A surface that mixes oily side chains with charged ones poses a double problem: a binder must cover the former without burying the latter away from water or a polar partner. The site considered here, on a NUDIX hydrolase from Allobaculum, was such a surface, and the binder was a nanobody.

Target sequence: MDEKTIYQGPIFSLIKTGMLLNGKEVERDVIRHVGGAAVVALKDSQILLVRQHRAGSGEVMIEIPAGMIDPGETPEQTAMRELNEETGYVCDPLEKLCSFYPTPGYDSEKLHVYLGQNARAARNRLDPDENEEIHLFWMDFDKALEMVINGEIDDAKTIIGILLTERKRTKR

Starting nanobody: QVQLQESGGGLVQAGGSLRLSCAVSGITTNLYQIYWYRQAPGKQRELVAIIMSVGATDYADSAKGRFTISRDNTKNTVYLQMDNLKPEDTAVYYCNALFRGREYWGQGTQVTVSS

Modelled complex:
């Protein structure tokens, strides 16, 4: 299939590509994105969350820590690195919860979600004077689940991570 | 027109206590979170305490054991009880609400702790 790059940026590229629809070739706009990894980090029945403004939603979102995969990294390596960089915490080992496509209709982004138990500070935690873009906090896990159910947490990877973690906790 | 009104600041001797209030108007549900921040002269603004809609709380290390955040949903008011105050707690304290993805800020209240 022929591909043409329309835009190449630091986060994603926009391409046009051909695909078959009902036996006819049509052209589609596609976002190429390297994907990301995220961590449900737990300590003493609490979950680590971040609060940040997201350009895509135009909202301040409550999310599990996450970031883009760097060249040469596995998703698990990304998850461990991003947890440390964003929060100053480490979890080892990480357990895979799932992978999924947030928007498969036009975006190649795949997210990989991990569970980390017994999170501990790496002594490089973020400054408490965080700017208004990112804020780190711990919350009782069952209370975070309530916020998923009542719609206050509406980030896809965070919802999925919390629900899959709850399923593991109740099924052993 | 969401509005936050802080009160309860003032001058206090080291070791004393103050209770800050953040009165929330313009929100008809309990589905908002309150964050207390403070900013001392020449310093970056820092988080002090959080209370979520569901009652979950968290504290900065500098506040743990001395500060208690609570909410009264019948009055739409959040409180920050500050005990065993230290000169290092001197700052302007700000209430921040997160509601439906949007932030709202109060004007701040001054807390001054003399040694």
């Amino acid at each position: 299939m022929d591909e043409k790059t329309i835009y190449q940026g630091p986060i994603f590229s926009l391409i046009k590509t051909g695909m078959l629809l009902n036996g006819k070739e049509v052209e589609r706009d596609v976002i190429r994105h390297v994907g990301g990894a995220a961590v449900v980090a737990l300590k003493d029945s609490q979950i680590l969350l971040v609060r940040q403004h997201r350009a895509g939603s135009g909202e301040v979102m409550i999310e599990i820590p996450a970031g883009m995969i760097d060249p040469g990294e596995t998703p698990e390596q990304t998850a461990m690195r991003e947890l440390n960089e964003e929060t100053g915490y480490v979890c080892d080992p990480l357990e895979k919860l799932c992978s999924f496509y947030p928007t498969p209709g036009y975006d190649s982004e795949k997210l990989h979600v991990y569970l980390g138990q017994n999170a501990r500070a790496a002594r490089n935690r973020l400054d408490p004077d965080e700017n208004e873009e990112i804020h780190l906090f711990w919350m009782d896990f069952d209370k975070a689940l309530e916020m998923v159910i009542n719609g206050e947490i509406d980030d896809a990877k965070t919802i999925i991570g919390i629900l899959l973690t709850e399923r593991k906790r109740t099924k052993r | 027109q969401v509005q936050l009104q802080e009160s309860g600041g003032g001058l206090v001797q080291a070791g004393g206590s103050l209770r800050l209030s953040c009165a929330v108007s313009g929100i008809t549900t309990n589905l908002y979170q309150i964050y207390w921040y403070r900013q001392a002269p020449g310093k970056q603004r820092e988080l002090v305490a959080i209370i979520m809609s569901v009652g979950a709380t968290d504290y900065a290390d500098s506040a743990k054991g001395r500060f208690t955040i609570s909410r009264d949903n019948t009055k739409n008011t959040v409180y920050l009880q500050m005990d065993n105050l230290k000169p290092e707690d001197t700052a302007v304290y700000y209430c921040n609400a997160l509601f439906r993805g949007r932030e709202y800020w109060g004007q701040g209240t001054q807390v001054t702790v003399s040694s």

Residues are numbered sequentially along each chain, not by an antibody convention. All structures and outcomes were computed, and none was confirmed by experiment.

The first variant combined V54Y and E103Q. The binder's V54, in CDR2, lay against target K143, E146 and M147 and hydrogen bonded to K143 through its backbone. E103, in CDR3, touched target V60 and formed a salt bridge with target R51. The predicted effect on binding was strongly unfavorable. No reliable placement emerged, so crowding by tyrosine and loss of the charge pair were both possible causes.

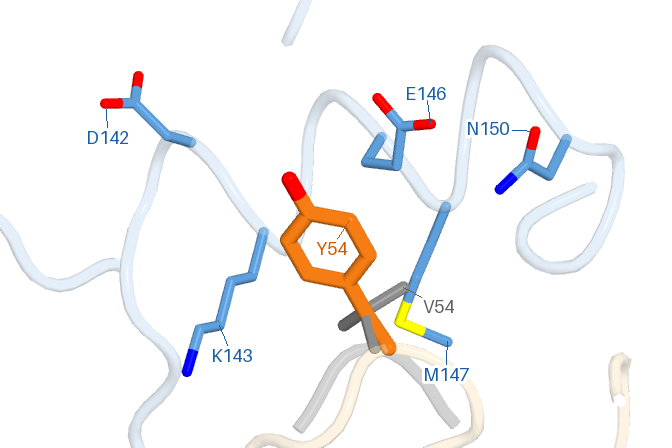
V54Y near target K143, E146 and M147, with the old side chain gray, the new one orange and target residues blue. Only one of the repeated predictions is pictured each time, with dashes for its possible hydrogen bonds; the text counts only contacts that most of the models share.

T29S and M52F came next. The binder's T29, in CDR1, had no steady contact, whereas M52, in CDR2, rested on target F137, M139 and M147. With both applied, binding was predicted to strengthen, and this became the best design so far. S29 made no steady contact either, and F52 covered the same patch. Binder Y37 gained a hydrogen bond to target R51, while binder Q33 lost its contacts with target M147 and E152, and binder D58 its bond to target W138. A rigid aromatic ring plausibly suited the apolar patch, although neither replacement was tested alone.

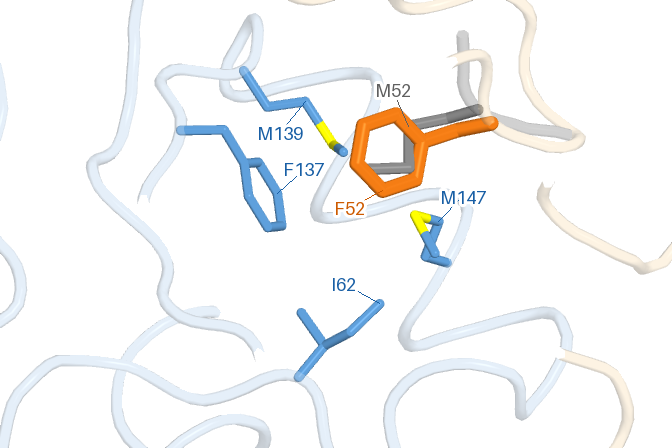
M52F beside target I62, F137, M139 and M147.

D58N changed a CDR2 aspartate that now lay against target F137. The mutant was expected to bind more avidly than the best design so far, and took its place. N58 hydrogen bonded to the backbone of target W138. An amide can donate a hydrogen bond as well as accept one, and being neutral it probably sat more easily beside an aromatic ring.

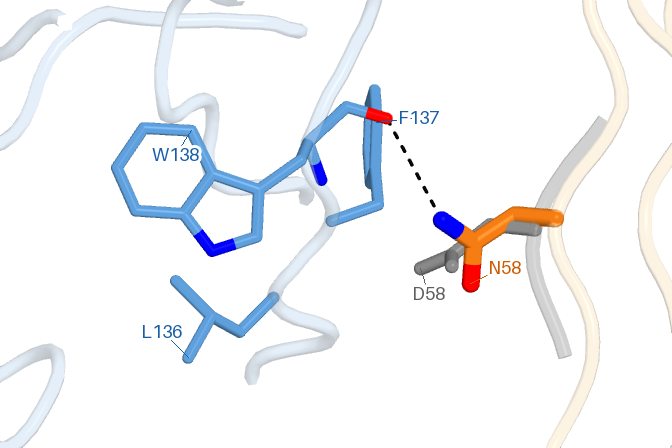
D58N beside target L136, F137 and W138.

L31H and S53D were then introduced together. The binder's L31, in CDR1, touched target N150 and E152, and S53, in CDR2, hydrogen bonded to E152. Predicted binding suffered greatly. H31 kept the leucine's contacts and added a hydrogen bond to E152, but D53 brought a negative charge close to that glutamate, and binder Y37 lost a bond to target H135. Repulsion was a likely contributor, though this pair could not establish it.

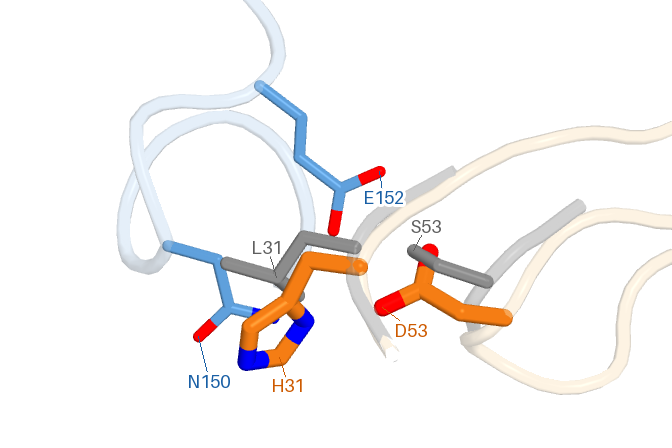
L31H and S53D beside target N150 and E152.

S53T added just a methyl group to the serine that bonded to target E152. The variant was predicted to lower affinity sharply. T53 kept the bond and pressed against E152, which gained a hydrogen bond from binder Q33 but lost contact with binder L31. The branched side chain may have disturbed a close fit, although the contacts hardly explained so large a loss.

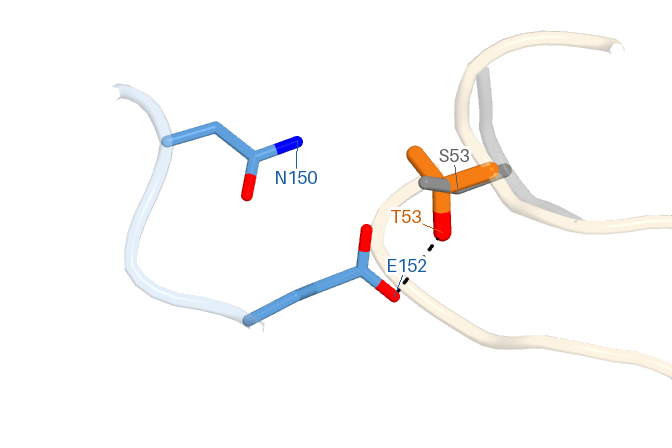
S53T beside target N150 and E152.

S53R was paired with G101W, replacing the same serine and a CDR3 glycine whose backbone hydrogen bonded to that of target V60. The modelled effect was highly unfavorable, and the binder could not be placed with confidence. Arginine might in principle pair with target E152, but both replacements put large side chains where there may have been little room.

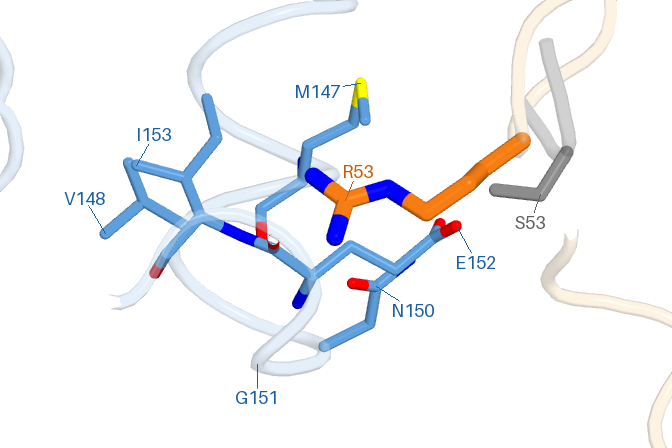
S53R, with the variant laid onto the earlier design's pose, near target M147, N150, G151 and E152.

S53G and E103D removed the hydroxyl that bonded to target E152 and shortened the glutamate that met target R51 and V60. With these applied, binding was expected to weaken greatly. G53 bonded to E152 through its backbone, and again E152 gained binder Q33 and lost binder L31. D103 kept the salt bridge but no longer reached V60. Retaining the polar partners was apparently not enough, though either replacement could have been responsible.

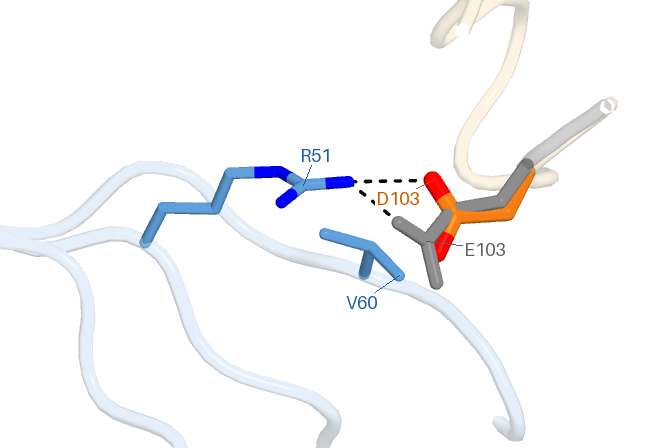
E103D beside target R51 and V60.

S53R was next combined with E103Y, altering the same partners of target E152 and R51. This mutant was predicted to bind far less avidly than the best design so far. It had no dependable pose to inspect. Tyrosine could not supply the negative charge for R51, but its effect could not be separated from the arginine's.

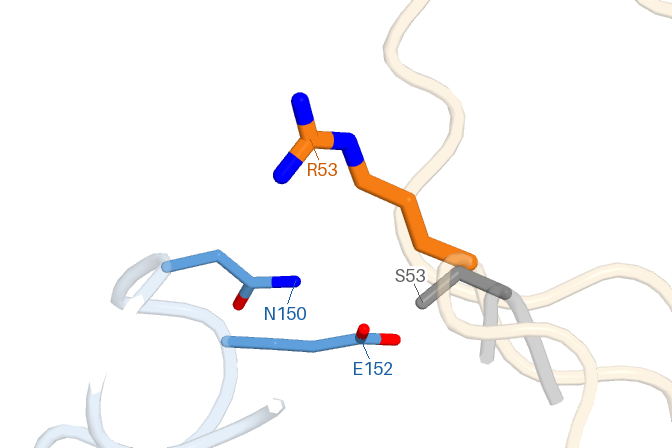
S53R near target N150 and E152.

Y32P replaced a CDR1 tyrosine that only grazed target E152. Computed binding suffered severely, and no convincing complex was found. Proline restricts the backbone and lacks an amide hydrogen, so it may have distorted the loop that presented binder L31.

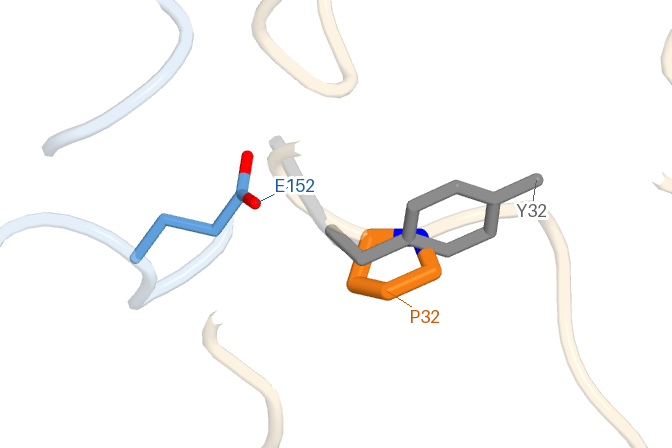
Y32P near target E152.

Q33Y and N96E followed. The binder's Q33, in CDR1, made only glancing contact with target I62, M147 and E152, while N96, in CDR3, hydrogen bonded to target R51. The variant was predicted roughly to preserve affinity and was not carried forward. Y33 settled against I62 and E96 formed a salt bridge with R51. That arginine also gained contact with binder L98 but lost its bond to binder Y37, so gains and losses may have cancelled.

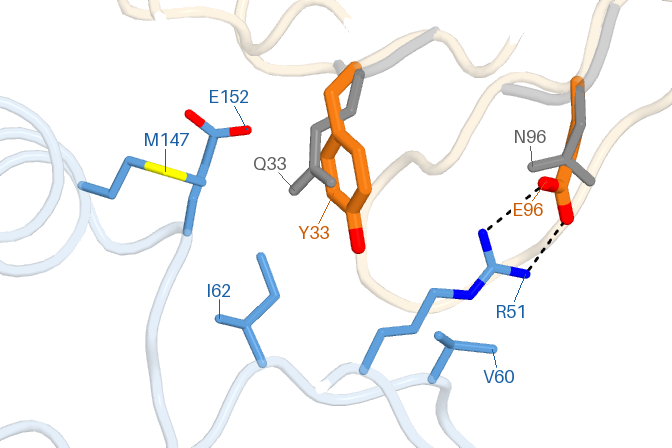
Q33Y and N96E among target R51, V60, I62, M147 and E152.

L31H was then tried alone, at the leucine touching target N150 and E152. Its predicted effect was unfavorable. H31 touched the same residues, and binder I50 gained contact with target F137, so the contacts offered no clear explanation. The loss was smaller than with L31H and S53D together, suggesting that the aspartate had done harm of its own.

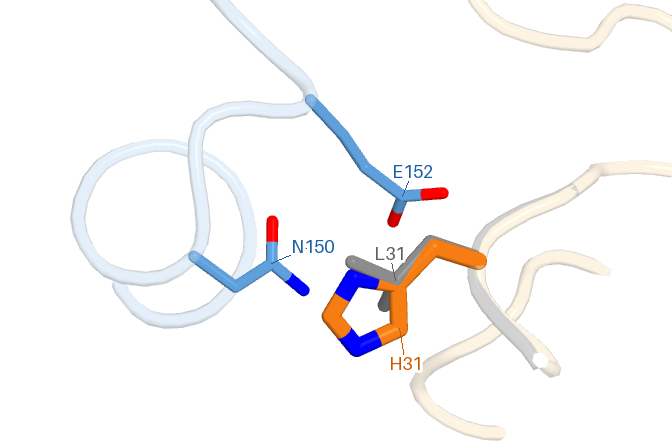
L31H beside target N150 and E152.

N58M and G101Y changed the binder residues that hydrogen bonded to the backbones of target W138 and V60, respectively. With both applied, modelled binding weakened drastically, and the pose was too uncertain to read. Methionine could not reproduce the amide's bond, and tyrosine may have obstructed the approach to V60, but their shares were unknown.

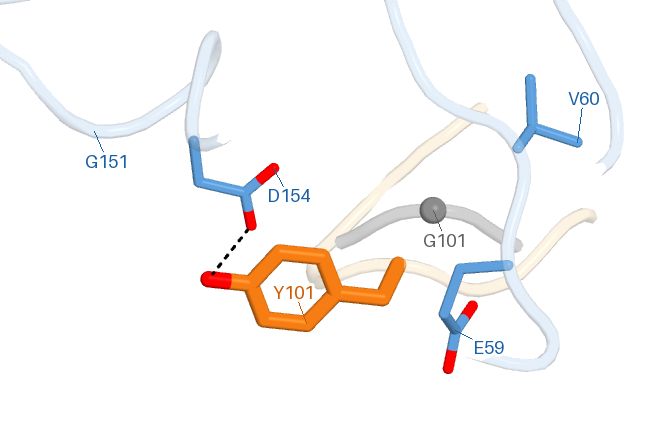
G101Y near target E59, V60, G151 and D154.

V54K and G101S altered the valine lying on target K143, E146 and M147 and the glycine bonded to target V60. The mutant was expected to bind much less avidly than the best design so far. The pose shifted: K54 bonded to target G151 and E152, and S101 to target H53. Binder Q33 reached the V60 backbone, and binder Y35 and I50 met target F137, but binder L31 lost its contacts and binder Y37 its bond to target R51. The new contacts apparently did not make up for the old arrangement, whichever replacement had upset it.

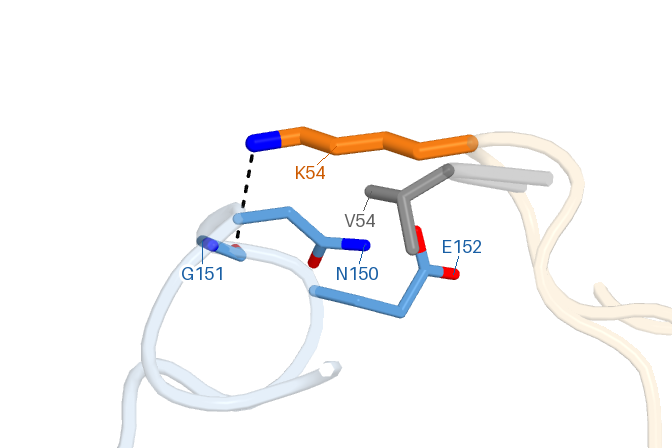
V54K, with the old binder laid onto the new pose, near target N150, G151 and E152.

L31F and Y32R changed neighboring CDR1 residues, the leucine against target N150 and E152 and the tyrosine that brushed E152. The variant was predicted to lower affinity greatly. With no trustworthy pose, the cause remained open, though a bulkier residue beside a new charge may have unsettled the loop.

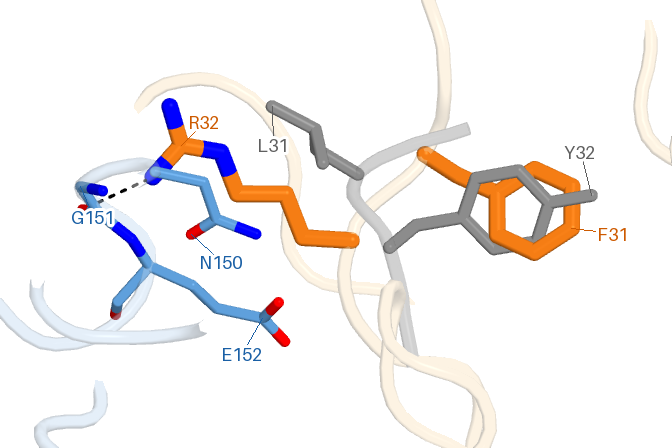
L31F and Y32R near target N150, G151 and E152.

G101R changed only the glycine whose backbone paired with target V60. The computed effect was strongly unfavorable. R101 formed salt bridges with target E59 and D154 and bonded to the backbone of target G151, but the V60 bond was gone. As with the other replacements here, a side chain may have prevented the close backbone approach that glycine allowed.

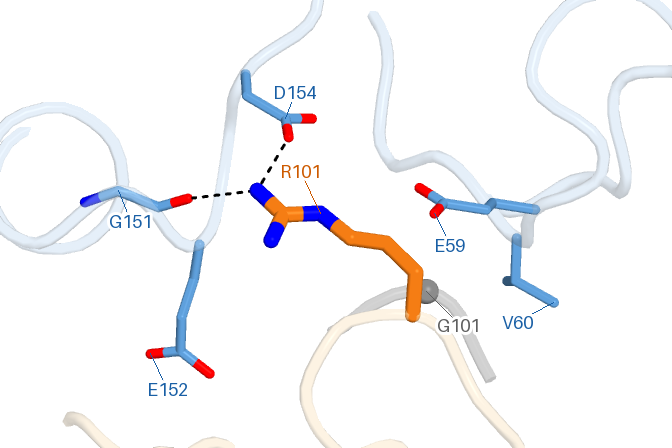
G101R among target E59, V60, G151, E152 and D154.

Y35F removed the hydroxyl from a CDR1 tyrosine lying against target R51. With this replacement, binding was predicted to weaken. F35 still lay against R51, and binder Q33 gained a hydrogen bond to target E152. The hydroxyl may have suited these polar surroundings, but no lost contact accounted for the result.

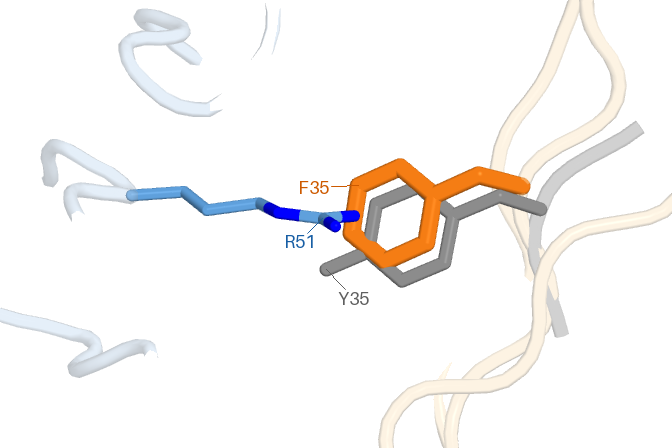
Y35F beside target R51.

The best design overall carried T29S, M52F and D58N. It was predicted to bind far better than the starting nanobody, although its modelled interface was only moderately confident.

Final nanobody: QVQLQESGGGLVQAGGSLRLSCAVSGITSNLYQIYWYRQAPGKQRELVAIIFSVGATNYADSAKGRFTISRDNTKNTVYLQMDNLKPEDTAVYYCNALFRGREYWGQGTQVTVSS

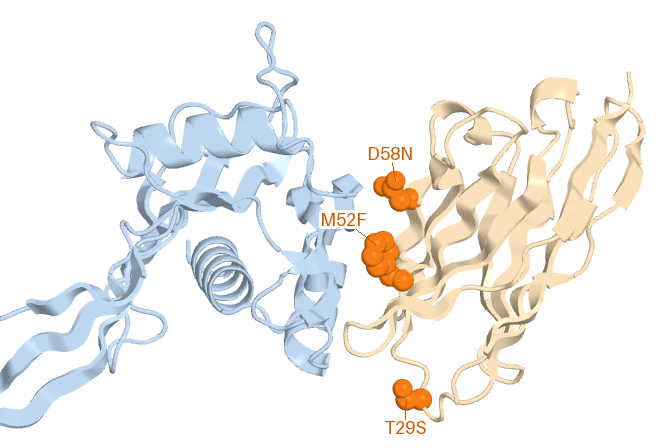
The final complex, with the target pale blue, the binder pale orange and the side chains that differ from the start as orange spheres.

For this target, the predictions favored apolar cover surrounded by closely fitted polar contacts. Target F137, M139 and M147 were best covered by binder F52, a replacement tested only alongside T29S, with binder V54 and A56 against the helix bearing target K143. The backbone of target W138 favored a neutral amide, binder N58, over aspartate. Target E152 was best met by the small hydroxyl side chain of binder S53 and the aliphatic binder L31. Target R51 was served by binder Y35, framework Y37, N96 and the negatively charged E103, while target V60 lay against binder L98 and paired with the backbone of binder G101.

The predictions argued against any side chain at binder position 101, even one that made salt bridges, and against branching or negative charge at 53, histidine at 31, proline at 32 and loss of the hydroxyl at 35. Variants that changed binder V54 or E103 also fared poorly, though always with another replacement present. Keeping the existing fit was generally favored over reaching for new contacts.